# Minibinder design against an ESX-1 secretion-associated protein

The target was an ESX-1 secretion-associated protein from an Actinomycetes bacterium.

Target sequence: MPITSRPGDDLRGRAHQLRRTAGAIDDSGADGLYRRAGVDTWMGPTAARCLDELTTARRQLHEAAEALRRTARQLDQRADQADALTRLTTARGLPT

Starting binder: MSIEEKLKSYKKFQKRFIKDAKKEIKEYSKAIENKEIDEAFKKAKGFIRYLGYLVGDAKSIIKSADELLKELKKLK

Computed backbone of the complex, before any changes:
Amino acid sequence: MPITSRPGDDLRGRAHQLRRTAGAIDDSGADGLYRRAGVDTWMGPTAARCLDELTTARRQLHEAAEALRRTARQLDQRADQADALTRLTTARGLPT
Amino acid sequence: MSIEEKLKSYKKFQKRFIKDAKKEIKEYSKAIENKEIDEAFKKAKGFIRYLGYLVGDAKSIIKSADELLKELKKLK
């Protein structure tokens, strides 16, 4: 961390990367295939199985993106806690 | 493997996946237009397989992020 002086900046950098990954997961293209499937085209047992598998994959990707965002929020909270500790020690004249 | 290394690997794999997936979506659409239903399902299955790879990699990243949070709690 040679360019940062705040103790929380490393954690904020990791939170940013997790949010970028969550956005990339949202852009996976699964919705494009789902929209093109069409009700009449996806009839029958083979089509129903493909739709179930696609729906499952879409849900798992959405859940992964949301889990990453929750972790990013927790990392931000820990970063704020670290910065607050530094402000407290600086206000008391203690070395950081 | 560090979370940063996993993120770099994920982005590299995703870039290749998106390129291949766009091709598969075009071929799926063409098969539907030509009423080649079996070929359309073959392309849909391939696309779903690629999505499965991304899900697996995303779960690995989540696991590493959870381990980081556990380590930070121990340091308090």

All structures and binding outcomes here were computed from models of the complex, not measured.

## The Trp42 patch and the target's helices

Trial 1, p.Tyr28Lys/p.Leu54Val/p.Leu69Lys, was predicted to weaken binding. Binder Tyr28 had lain against target Leu33, Arg36, Ala37 and Trp42, hydrogen-bonding to the last, and binder Leu69 against target Thr71, Gln74 and Leu75. Binder Leu54 was marginal. No reliable pose emerged, perhaps because lysines suited those largely nonpolar patches poorly.

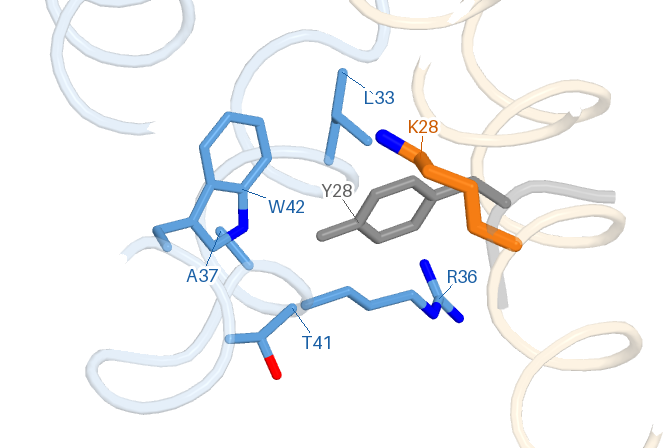
p.Tyr28Lys, overlaid on the earlier pose near target Leu33, Arg36 and Trp42, with the old side chain gray, the new orange and target residues blue. These views use one predicted model apiece and draw its polar contacts as dashes; the text counts only contacts that most of the models share.

Trial 2, p.Ala44Leu/p.Ile61Phe/p.Lys73Tyr, was also expected to hurt. Binder Ala44 had rested on target Trp42, while binder Ile61 and Lys73 only grazed the target. All three side chains grew, so crowding may explain the uncertain placement.

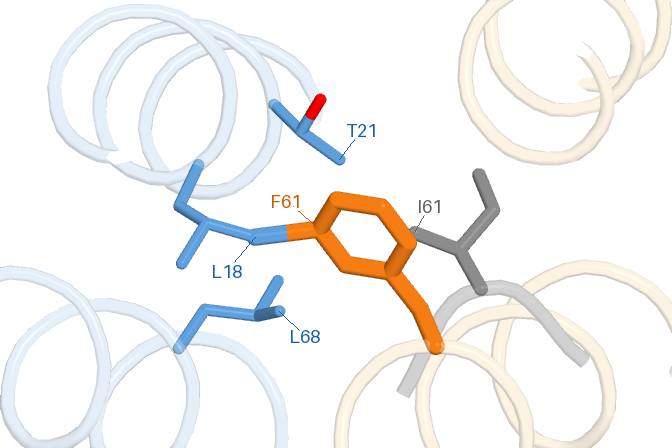
p.Ile61Phe beside target Leu18, Thr21 and Leu68.

In trial 3, p.Ser29Glu/p.Ile48Thr/p.Leu72Asp was computed to be unfavorable. Binder Ser29 had hydrogen-bonded to target Arg36, Ile48 had covered target Cys50, Glu53 and Leu54, and Leu72 had met target Leu11. The variant found no dependable pose, possibly through lost hydrophobic surface.

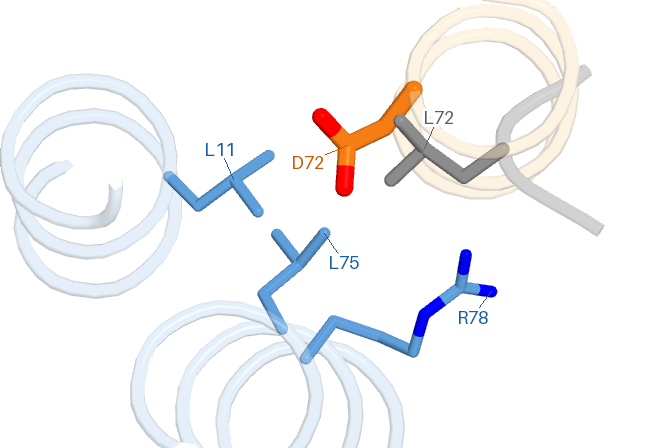
p.Leu72Asp, overlaid on the earlier pose near target Leu11 and Arg78.

Trial 4, p.Tyr10Arg/p.Lys11Gln/p.Ala44Pro, was predicted to bind more weakly and could not be placed with confidence. It removed binder Lys11's charge from beside target Arg20, but also took binder Tyr10's ring off target Thr21 and Ile25 and put a proline, which tends to break helices, into helix 2.

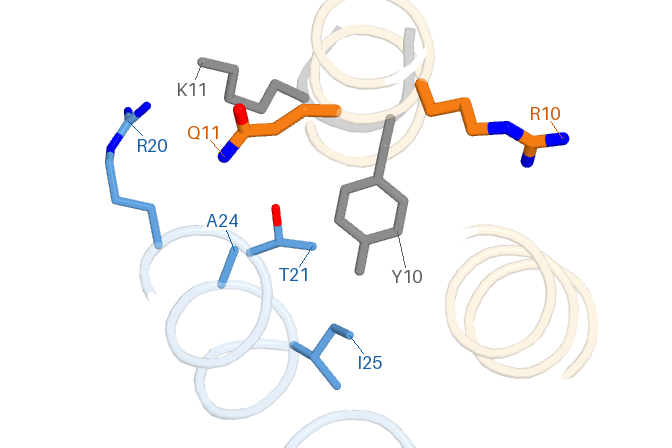
p.Lys11Gln and p.Tyr10Arg, overlaid on the earlier pose near target Arg20, Thr21 and Ile25.

## The margins of the interface

Trial 5, p.Lys45Met/p.Lys73Leu, left predicted binding about the same. The new side chains settled onto target Cys50 and Arg78, which the lysines had only brushed. Binder helix 1 meanwhile traded some contacts for others, and the starting design remained the incumbent.

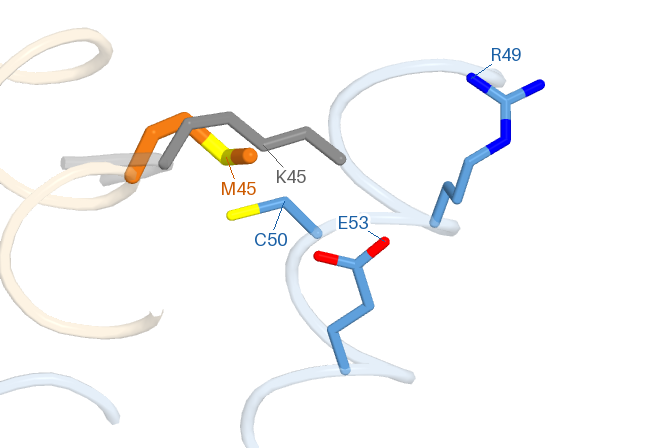
p.Lys45Met beside target Arg49, Cys50 and Glu53.

In trial 6, p.Ile18Tyr/p.Leu54Pro was expected to hurt. Binder Ile18 had skimmed target Asp27, and binder Leu54 target Ser28 and Leu61. Such light contacts hardly explain the loss of a reliable pose, though a mid-helix proline might.

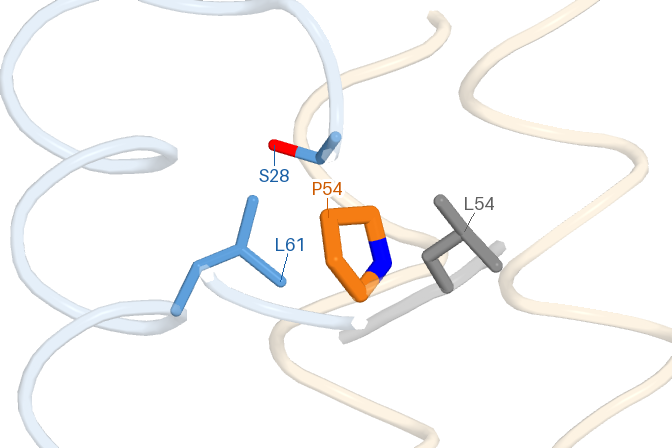
p.Leu54Pro, overlaid on the earlier pose near target Ser28 and Leu61.

Trial 7, p.Lys11Leu/p.Ile25Ala/p.Leu69Ile, was predicted to bind much more tightly and became the incumbent. Binder Leu11 packed against target Gln17, where the lysine had sat near the like-charged Arg20. Binder Ala25 gave up contact with target Arg36, and Ile69 exchanged target Thr71 and Gln74 for Arg78 while keeping Leu75. Relief of repulsion plausibly contributed, but no replacement was tested alone.

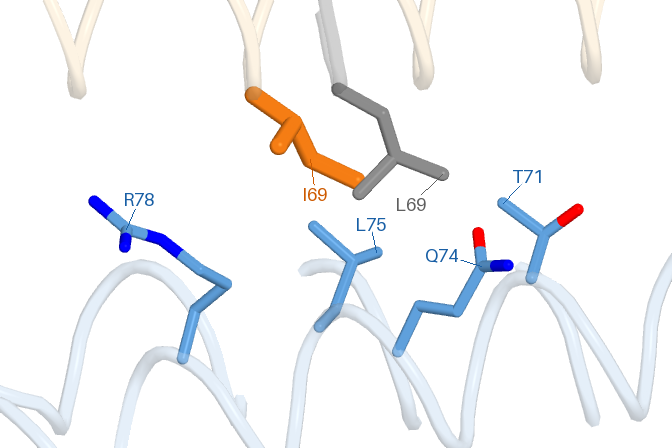
p.Leu69Ile among target Thr71, Gln74, Leu75 and Arg78.

## The hydrophobic face and its flanks

Trial 8, p.Lys26Glu/p.Ile62Val, was computed to be strongly unfavorable, with no trustworthy pose. Binder Lys26 had no stable partner on the target, and Ile62 had sat on target Ala67 and Leu68. These contacts do not explain so large a change.

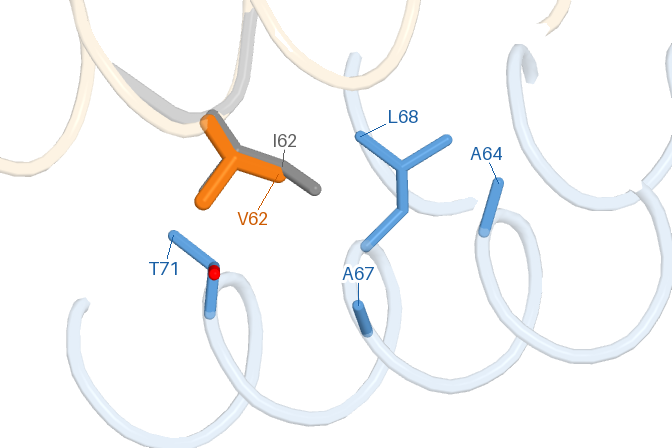
p.Ile62Val, overlaid on the earlier pose near target Ala67 and Leu68.

In trial 9, p.Ala21Leu/p.Lys22Glu/p.Ile61Leu was predicted to weaken binding greatly. Binder Glu22 formed a salt bridge with target Arg36 in place of the lysine's hydrogen bond to the Asp27 backbone, and Leu21 grazed target Leu33. But the binder shifted, position 61 lost its grip on target Leu18 and Leu68, and helix 1 lost packing on target Gln17, Thr21 and Ala24. The bridge apparently could not compensate.

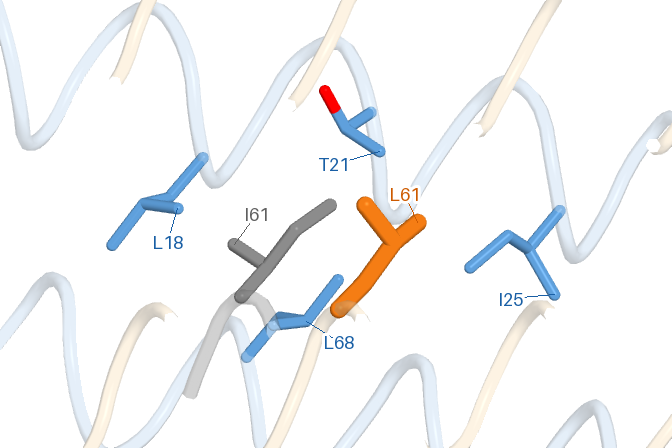
p.Ile61Leu near target Leu18, Thr21, Ile25 and Leu68.

Trial 10, p.Tyr28His/p.Leu51Tyr/p.Val55His, was expected to hurt badly, and its placement was uncertain. Binder Tyr28 had hydrogen-bonded to target Asp40 and Trp42, while Leu51 and Val55 both lay on target Leu61. Polar rings may have fitted poorly over that leucine.

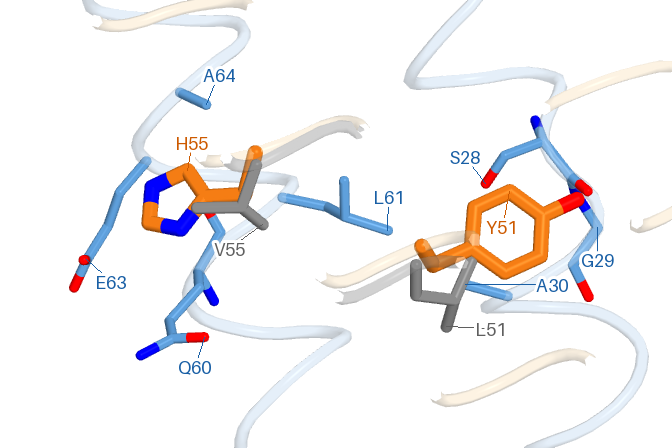
p.Leu51Tyr and p.Val55His, overlaid on the earlier pose near target Ala30, Gln60 and Leu61.

With p.Glu4Lys/p.Phe41Trp, trial 11 was predicted to bind far more weakly. Binder Trp41 kept the phenylalanine's contacts with target Ala47 and Cys50 and added Trp42, so lost packing was not the evident cause. Binder Lys4 put a positive charge near target Arg14, a possible but unproven culprit.

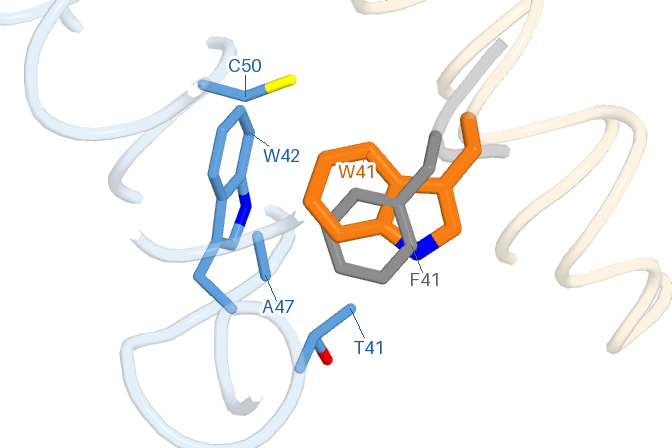
p.Phe41Trp beside target Trp42, Ala47 and Cys50.

Trial 12, p.Tyr28Leu/p.Val55Thr, was computed to be highly unfavorable. In a shifted pose, binder Leu28 touched target Leu33 and Leu54 but lacked the tyrosine's hydrogen bonds. Binder Thr55 left target Gln60 and Leu61 and merely brushed Ala64. Either loss may have unseated the binder.

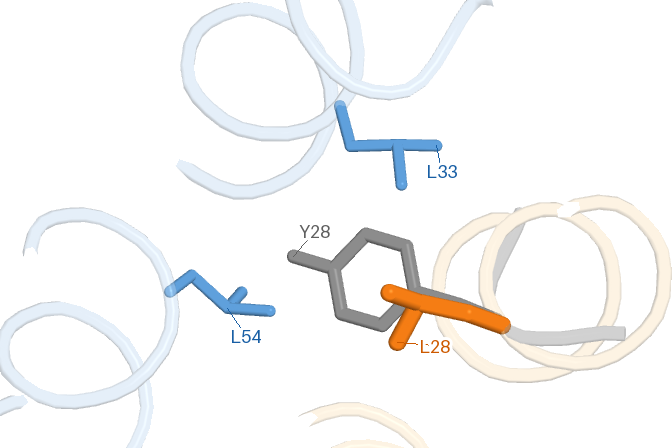
p.Tyr28Leu near target Leu33 and Leu54, with the old binder overlaid on the new pose.

In trial 13, p.Glu4Ile/p.Ile62Ser/p.Leu68Ala was expected to hurt severely, and no reliable pose remained. Binder Glu4 and Leu68 had made little or no target contact. The clearest loss was Ile62's nonpolar cover of target Ala67 and Leu68, which serine would replace poorly.

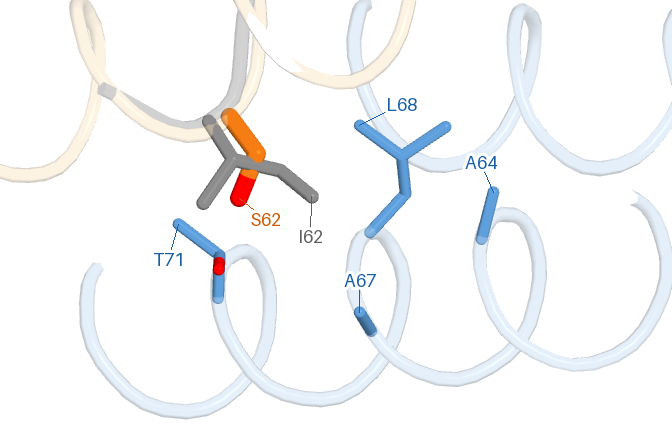
p.Ile62Ser, overlaid on the earlier pose near target Ala67 and Leu68.

## From target Leu54 to Arg14

Trial 14, p.Ser29Glu/p.Ile48Trp, was predicted to weaken binding sharply. Binder Ser29 had only grazed target Arg36, whereas Ile48 fitted against target Cys50, Glu53 and Leu54. Tryptophan may have been too bulky there, although the pose was too uncertain to tell.

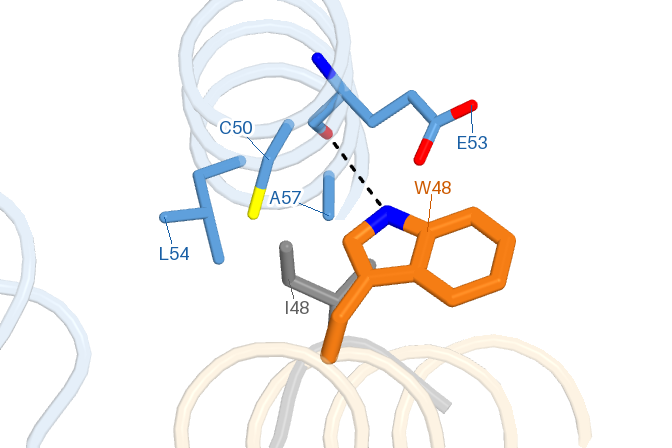
p.Ile48Trp beside target Cys50, Glu53, Leu54 and Ala57.

For trial 15, p.Ile32Val/p.Ile48Val/p.Ile62Val was computed to be very unfavorable, again without a dependable pose. The binder isoleucines had touched target Asp40, the Leu54 patch and the Leu68 patch, respectively. Each lost only a methyl group, and the contacts do not explain the size of the effect.

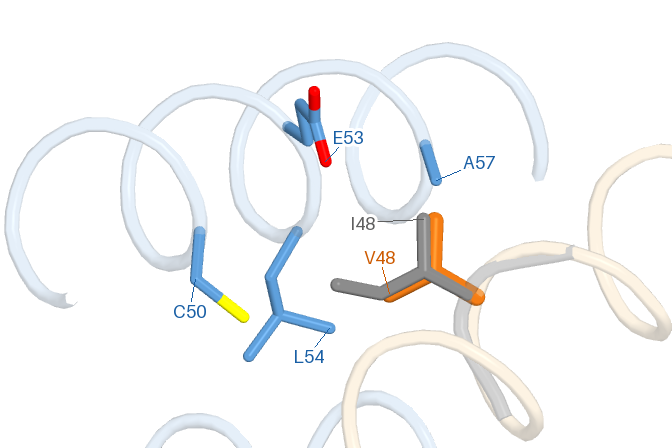
p.Ile48Val, overlaid on the earlier pose near target Cys50, Glu53 and Leu54.

Trial 16, p.Ile48Val/p.Leu51Ala, was predicted to strengthen binding and was carried forward. Binder Val48 released target Cys50 but held Glu53 and Leu54, and Ala51 released target Ala30 and Ala57 but held Leu61. Binder Ala44 and Ile18 gained packing on target Leu54 and Ile25, respectively. Together, the smaller side chains may have let the helices seat better.

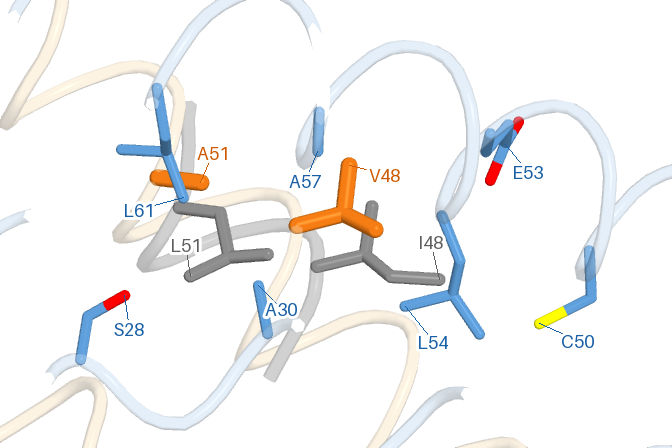
p.Ile48Val and p.Leu51Ala facing target Glu53, Leu54, Ala57 and Leu61.

In trial 17, p.Ala44Ser/p.Ser64Thr was expected to make little difference, and the incumbent stayed. Binder Ser44 kept target Leu54 and also touched Trp42, while position 64 still had no steady contact. Serine was presumably small enough to fit.

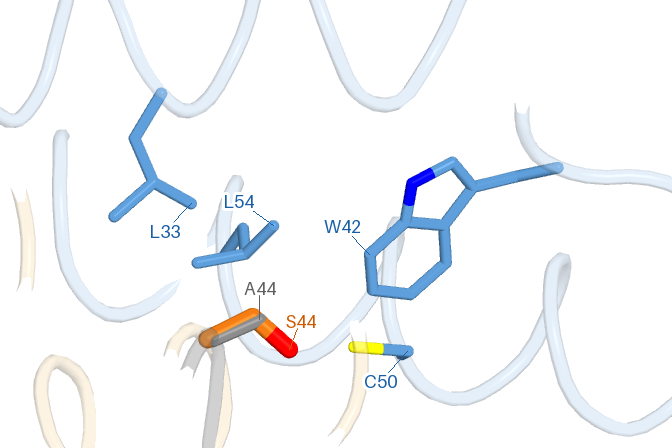
p.Ala44Ser near target Trp42 and Leu54.

Trial 18, p.Lys26Glu/p.Ile32Val/p.Ile62Val, was computed to be roughly neutral and was not kept. Binder Glu26 and Val32 made little or no contact, and Val62 held target Ala67 but lost Leu68. All three replacements had appeared in the strongly unfavorable trials 8 or 15, so their effect seemed to depend on the surrounding sequence.

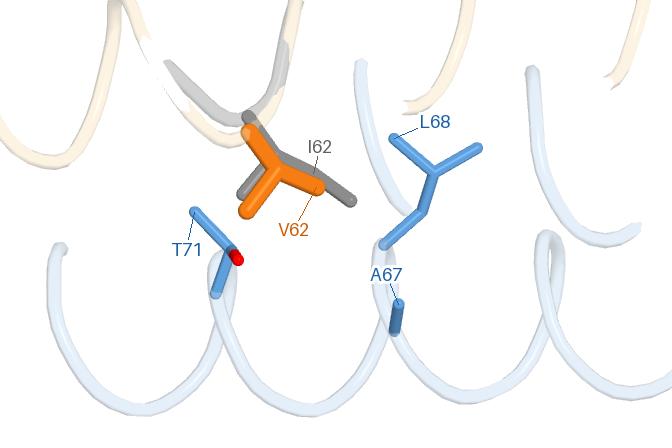
p.Ile62Val beside target Ala67, Leu68 and Thr71.

Trial 19, p.Glu4Ser/p.Lys8Asp/p.Leu72Asn, was predicted to bind more tightly and became the incumbent. Binder Ser4 hydrogen-bonded to target Arg14, and Asp8, where the lysine had made no steady contact, took over the salt bridge from Glu4. Binder Asn72 kept the packing on target Leu11 and Arg78 and hydrogen-bonded to Arg78 through its side chain, where leucine had used its backbone. Better pairing with these arginines probably helped, though the contributions were not separated.

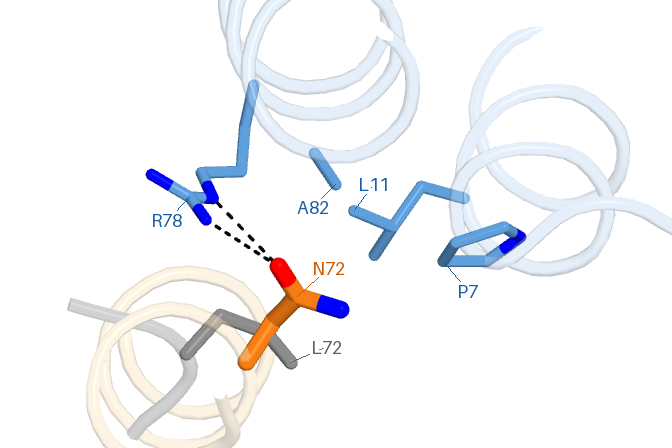
p.Leu72Asn among target Pro7, Leu11, Arg78 and Ala82.

## What the target wants

The best design combined the replacements of trials 7, 16 and 19. It was predicted to bind far more tightly than the start, through a confidently modeled interface.

Final binder: MSISEKLDSYLKFQKRFIKDAKKEAKEYSKAIENKEIDEAFKKAKGFVRYAGYLVGDAKSIIKSADELIKENKKLK

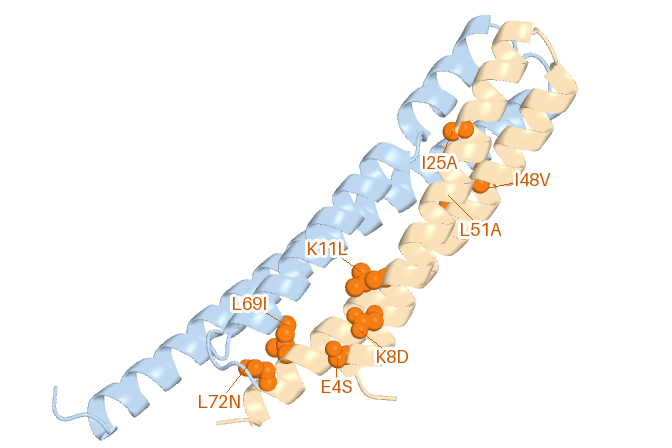
The final complex, with the target pale blue, the binder pale orange and side chains that differ from the start as orange spheres.

The predictions favored a nonpolar stripe of modest side chains along binder helix 2: alanine or serine at 44, Val48, Ala51 and Val55 over target Leu54 and Leu61, then Ile61, Ile62 and Ile69 over target Leu18, Leu68 and Leu75. Binder Tyr28 and Phe41 supplied rings around target Trp42, and Phe47, never varied, covered target Ala30 and Leu33. On helix 1, uncharged Leu11, Gln14 and Ile18 followed the target from Gln17 to Ile25. At the binder's ends, the predictions favored polar partners for the target's arginines: Ser4 and Asp8 for Arg14, and Asn72 for Arg78.

They disfavored variants that replaced Tyr28, put large rings at 48, 51 or 61, made 55 or 62 polar, introduced helical prolines, or placed lysine near target Arg14. Every trial changed several residues, so these preferences remain inferences from combinations.